A binder to this site on the DUF5615 domain-containing protein from a Chloroflexota bacterium has to cover exposed nonpolar side chains while accommodating the charged and polar groups among them, across a surface of helix, strand and loop. The binder here is a nanobody. All structures and effects on binding are computed predictions, and none is a laboratory measurement.

Target sequence: MNIFVDENVPLQIVALLRAEGYQVEYVMRQVEDRIILENAYKQRALLITSDKDFERLVLDERKPTAGILLLRVSRTIPIRDRAKILVDVLKHRKNELQGAFTTLTEAIIDIRRPLP

Starting nanobody: QVQLQESGGGLVQAGGSLRLSCAVSGSTSGIGLMDWYRQAPGKQRELVASLLDDGFTGYADSVKGRFTITRDNAKNTVYLQMNSLKPEDTAVYYCHAEDLLRFRRGISPQYWGQGTQVTVSS

Numbering is sequential along each chain and follows no antibody scheme. Initially, the binder's CDR2 lies against the target helices, with Leu52 on target Leu11 and Gln12. In CDR3, Glu98 forms a salt bridge with target Arg18, while Leu100 and Phe103 cover target Tyr26 and Met28, respectively. This design serves as the current lead until a mutant improves on it.

The first mutant, L52Y in CDR2 with L100M in CDR3, is far less likely to bind, by the model. Both leucines had rested against the target, and the mutant cannot be placed reliably. Tyrosine may be too bulky beside target Leu11 and Gln12, although the mutations cannot be judged separately.

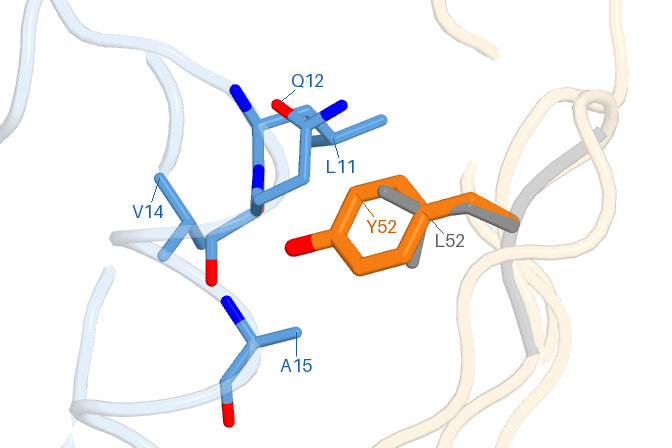
L52Y is overlaid on the earlier pose near target Leu11, Gln12 and Ala15, with the old side chain gray, the new one orange and target residues blue. In every panel, a dashed line is a polar contact in that particular model; the description keeps to bonds found in a majority of the models.

Pairing Y59F in CDR2 with I107V in CDR3 leaves predicted binding about the same, so the lead stands. Residue 59 grazes target Ala19 with or without its hydroxyl, and the shorter Val107 gives up only a faint contact with target Met28.

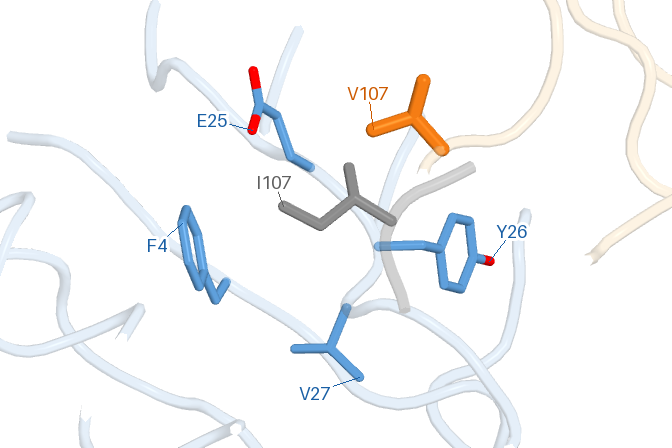
I107V is shown with target Phe4, Glu25, Tyr26 and Val27.

L52F with the CDR3 mutation S108D is predicted to diminish binding sharply, and no dependable pose emerges. An aromatic ring again replaces the leucine against target Leu11 and Gln12, suggesting limited room. However, a new charge where Ser108 skimmed target Tyr26 and Met28 could also be responsible.

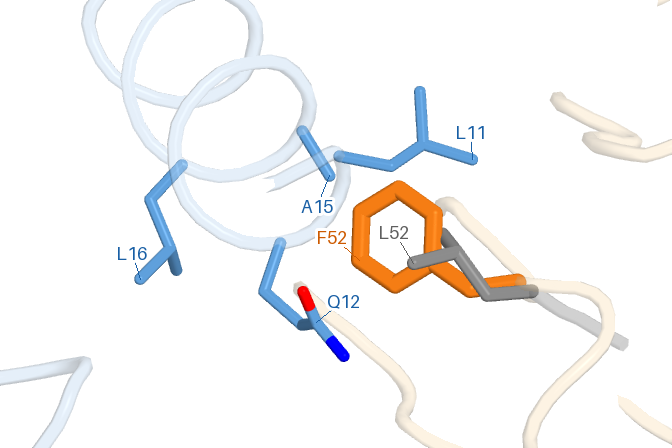
L52F is overlaid on the earlier pose beside target Leu11, Gln12, Ala15 and Leu16.

With I107Y, S108Y and Q110E in CDR3, the nanobody is much less likely to bind in the model. Ile107 and Ser108 had lightly touched target Met28, while Gln110 had no stable partner. Crowding by the tyrosines is plausible, but the pose is too uncertain to establish a cause.

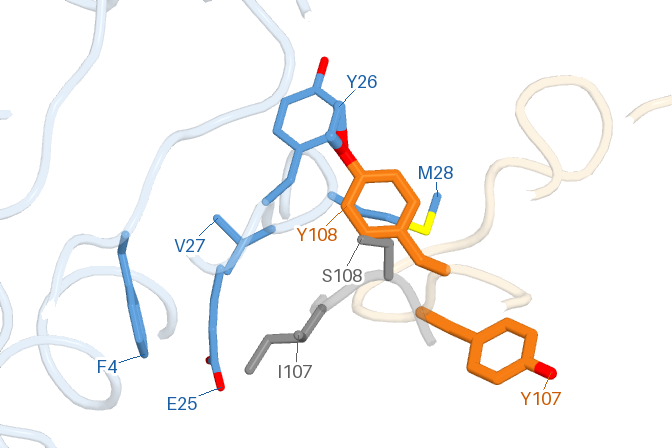
S108Y and I107Y appear with target Phe4 and Glu25 through Met28.

S108A alone is predicted to boost binding, and this mutant becomes the current lead. Alanine keeps a light contact with target Tyr26 and loses the one with Met28. Nearby, binder Leu100 and Phe103 gain backbone hydrogen bonds to target Arg29, against which Phe103 also settles. Removing the hydroxyl without adding bulk may let the loop seat better.

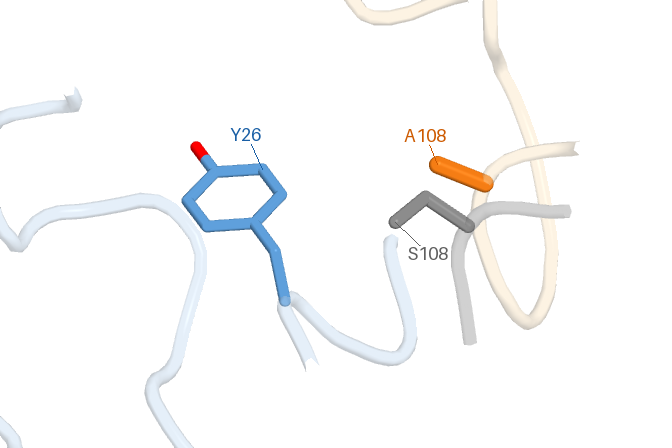
S108A is shown beside target Tyr26.

The CDR3 pair L100P and F103P makes binding more likely, by the model, and both are carried forward. Pro100 retains the leucine's contacts with target Leu11, Tyr26 and Arg29. Pro103 loses the phenylalanine's hydrogen bond and only brushes target Arg29 and Gln30, but binder Arg102 gains a backbone hydrogen bond to Arg29. Proline restricts the backbone, so the pair may stabilize a suitable loop shape.

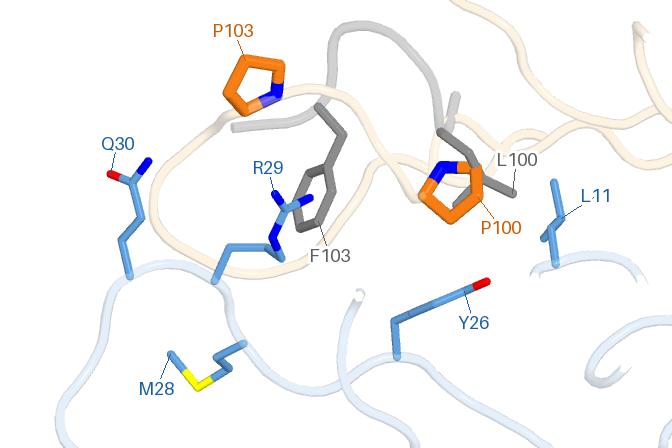
L100P and F103P appear with target Leu11, Tyr26 and Met28 through Gln30.

R102F and R105S, also in CDR3, have no clear effect on predicted binding and are not kept. Residue 102 loses its hydrogen bond to target Arg29, and residue 105 loosens from target Gln30. In possible compensation, binder Pro103 gains a backbone hydrogen bond to Gln30 and binder Ile107 meets target Met28.

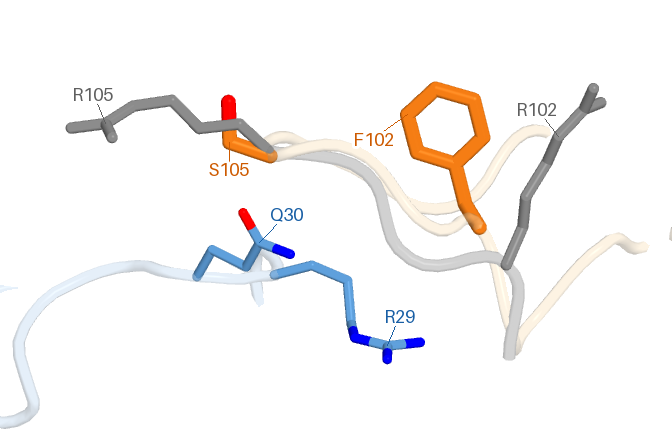
R105S and R102F are shown with target Arg29 and Gln30.

For G58N in CDR2 with G106D in CDR3, the model predicts greatly diminished binding. Where Gly58 only grazed target Leu16, asparagine lies against it and hydrogen-bonds to target Arg80 and the Ala15 backbone. Asp106, however, loses the glycine's backbone pairing with target Arg29, and binder Arg105 leaves target Gln30. Disturbing the loop or partly burying a polar amide may cost more than the new contacts return.

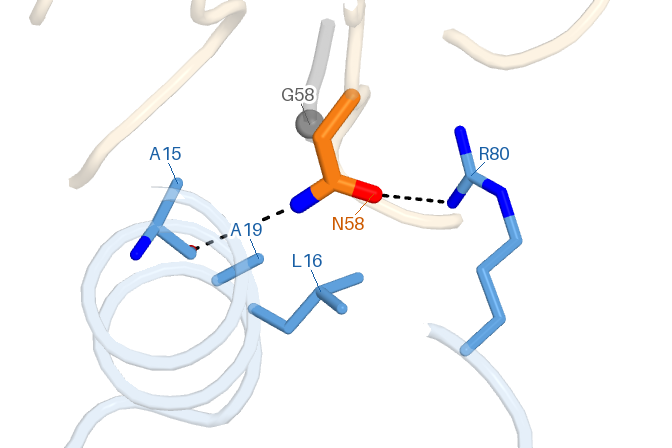
G58N is shown among target Ala15, Leu16, Ala19 and Arg80.

The mutant carrying D35E in CDR1 and P100T is less likely to bind, by the model. The longer Glu35 reaches target Arg18 to form a salt bridge, and Thr100 still covers target Leu11 and Tyr26. Yet binder residues 100, 102 and 106 lose their backbone hydrogen bonds to target Arg29 as CDR3 pairs instead with target Met28 and Gln30. This rearrangement may outweigh the added salt bridge.

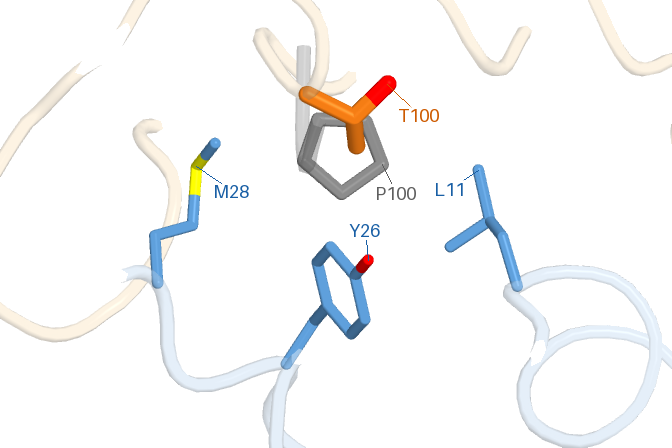
P100T appears with target Leu11, Tyr26 and Met28.

Combining D54H in CDR2 with E98D in CDR3 is predicted to diminish binding severely. His54 lacks the aspartate's hydrogen bond to target Gln12. Asp98 keeps the salt bridge with target Arg18, now joined by binder Asp35, but CDR3 trades its backbone bonds to target Arg29 for others to Tyr26 and Met28. Either mutation could contribute.

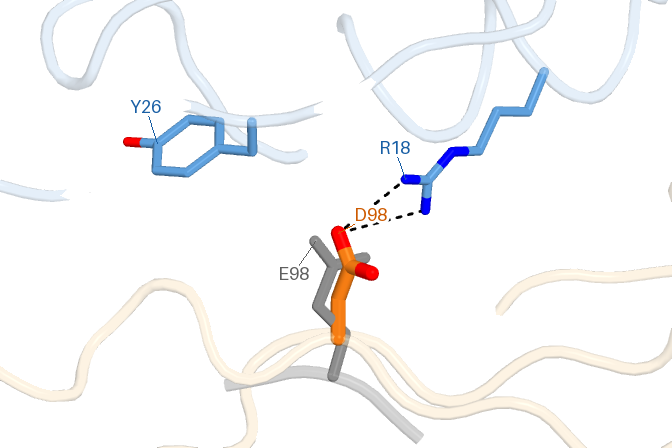
E98D is shown with target Arg18 and Tyr26.

E98D with R105S lowers the modelled likelihood of binding, leaving the lead in place. The salt bridge to target Arg18 again survives, but Ser105 gives up the contact with target Gln30, binder Leu33 leaves target Leu11, and binder Pro100 and Arg102 lose their bonds to target Arg29. Because R105S was tolerated alongside R102F, the shorter acid is the likelier cause, perhaps by displacing the loop.

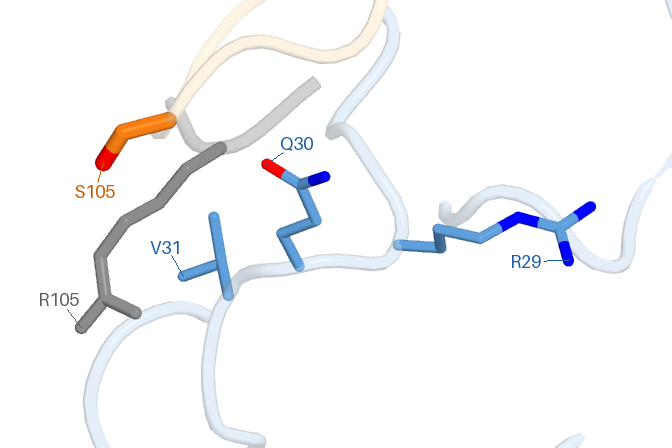
R105S appears beside target Arg29, Gln30 and Val31.

G32A in CDR1 and G58A in CDR2 together boost predicted binding and enter the current lead. Residue 32 still only skims target Leu11, whereas the new methyl group at 58 nestles against target Ala15 and Leu16. This small nonpolar fit plausibly offsets the loss of binder Arg102's hydrogen bond to target Arg29, although neither alanine is tested alone.

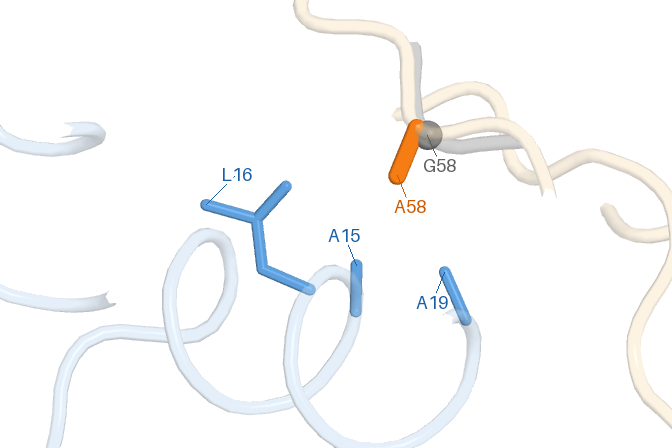
G58A is shown with target Ala15, Leu16 and Ala19.

Adding L33A in CDR1 with P109A and Q110R in CDR3 gives a mutant that is more likely to bind, by the model, and it takes over as the current lead. Unlike the unengaged glutamine, Arg110 forms a salt bridge with target Glu25, though it also approaches the positive target Arg18. Residue 109 still has no lasting contact. Binder residues 33 and 100 withdraw from target Leu11, Gly106 loses its pairing with target Arg29, and Pro100 and Pro103 settle onto target Met28. The gain may reflect the salt bridge, the repacking or both.

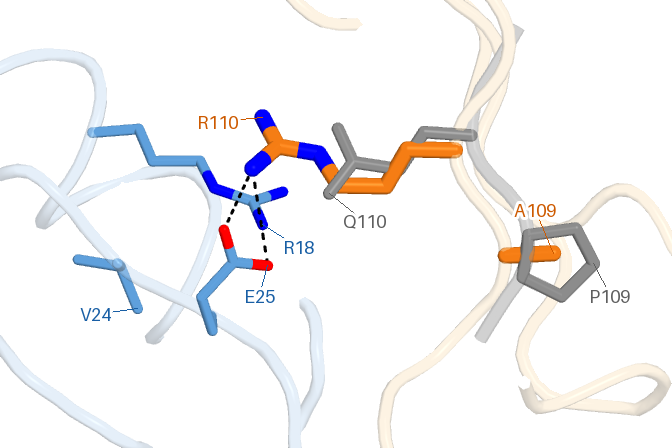
Q110R and P109A appear with target Arg18, Val24 and Glu25.

Predicted binding holds steady under D54S, P100L and G106S, which are not adopted. Ser54 loses the hydrogen bond to target Gln12, Leu100 covers target Tyr26 and Met28 as proline did, and Ser106 keeps a backbone pairing with target Met28 while losing a bond to Gln30. None of the replaced residues seems indispensable in this setting.

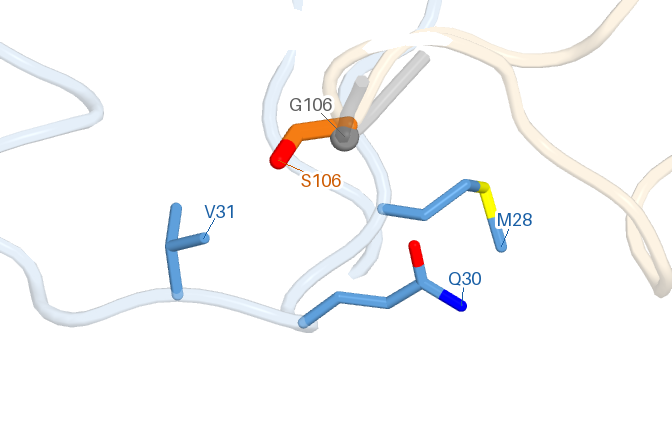
G106S is shown with target Met28, Gln30 and Val31.

The P103G and R110S mutant is about as likely to bind as the current lead, by the model, and does not replace it. Gly103 loses most of the proline's contact with target Met28 and Gln30. Ser110 sheds both the attraction to target Glu25 and the repulsion from target Arg18, which may roughly cancel. New contacts from binder Pro100 and Leu101 to target Arg29 may also compensate.

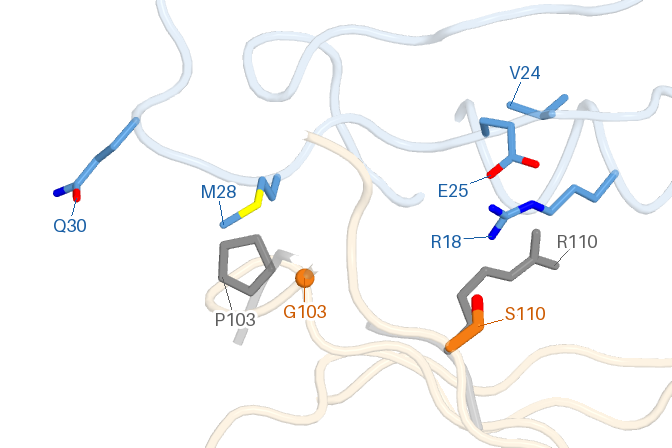
R110S and P103G appear with target Arg18, Glu25, Met28 and Gln30.

S50P in CDR2 with R105M in CDR3 is predicted to diminish binding and is set aside. Pro50 presses on target Ala15, which serine only grazed, while binder Ala58 loses its own contact there. Met105 gives up just a marginal contact with target Gln30, so distortion of CDR2 by proline is a reasonable but unproven explanation.

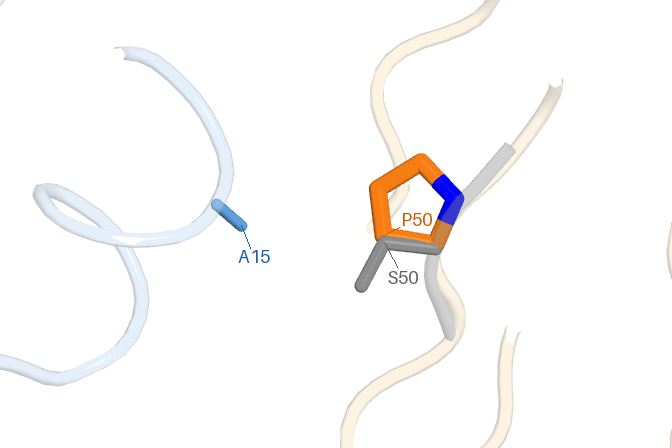
S50P is shown beside target Ala15.

The best design overall carries G32A, L33A, G58A, L100P, F103P, S108A, P109A and Q110R. By the model, it is far more likely to bind than the starting nanobody, and its interface is predicted with confidence.

Final sequence: QVQLQESGGGLVQAGGSLRLSCAVSGSTSGIAAMDWYRQAPGKQRELVASLLDDGFTAYADSVKGRFTITRDNAKNTVYLQMNSLKPEDTAVYYCHAEDPLRPRRGIAARYWGQGTQVTVSS

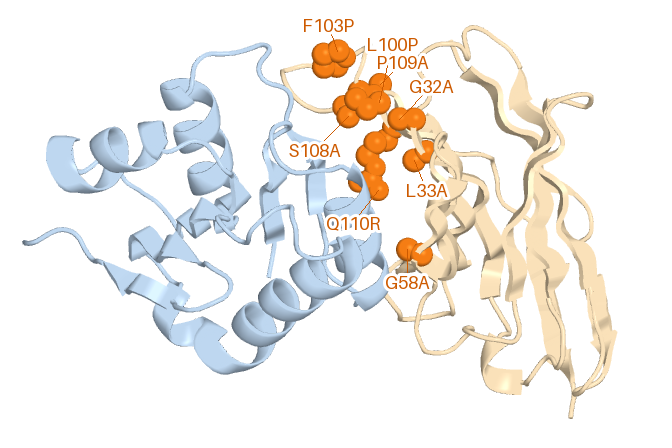
The final complex shows the target in pale blue and the binder in pale orange, with side chains that differ from the start as orange spheres.

Against the target helices, the predictions favor nonpolar side chains of matched size: binder Leu52 on target Leu11 and Gln12, and a small Ala58 on target Ala15 and Leu16. Binder Leu47 on target Arg18 and Ala19, Phe56 on target Leu16, Ile79 and Arg80, and Thr57's backbone bond to Arg80 complete this face, though these are never varied. Target Arg18 appears better served by glutamate than aspartate at binder position 98.

Along the target strand and loop, the predictions favor a CDR3 that covers Tyr26 and Met28 and offers backbone hydrogen bonds. Binder Ala108 has the most direct support. Prolines at 100 and 103 help as a pair, although each, like Arg110, can later be replaced in some combination without a clear predicted cost. The changes to avoid, all seen only alongside other mutations, are aromatics at binder position 52, bulk or charge at 108, aspartate at 98, proline at 50, Asn58 with Asp106, and Glu35 with Thr100. An extra hydrogen bond or salt bridge does not by itself ensure better predicted binding.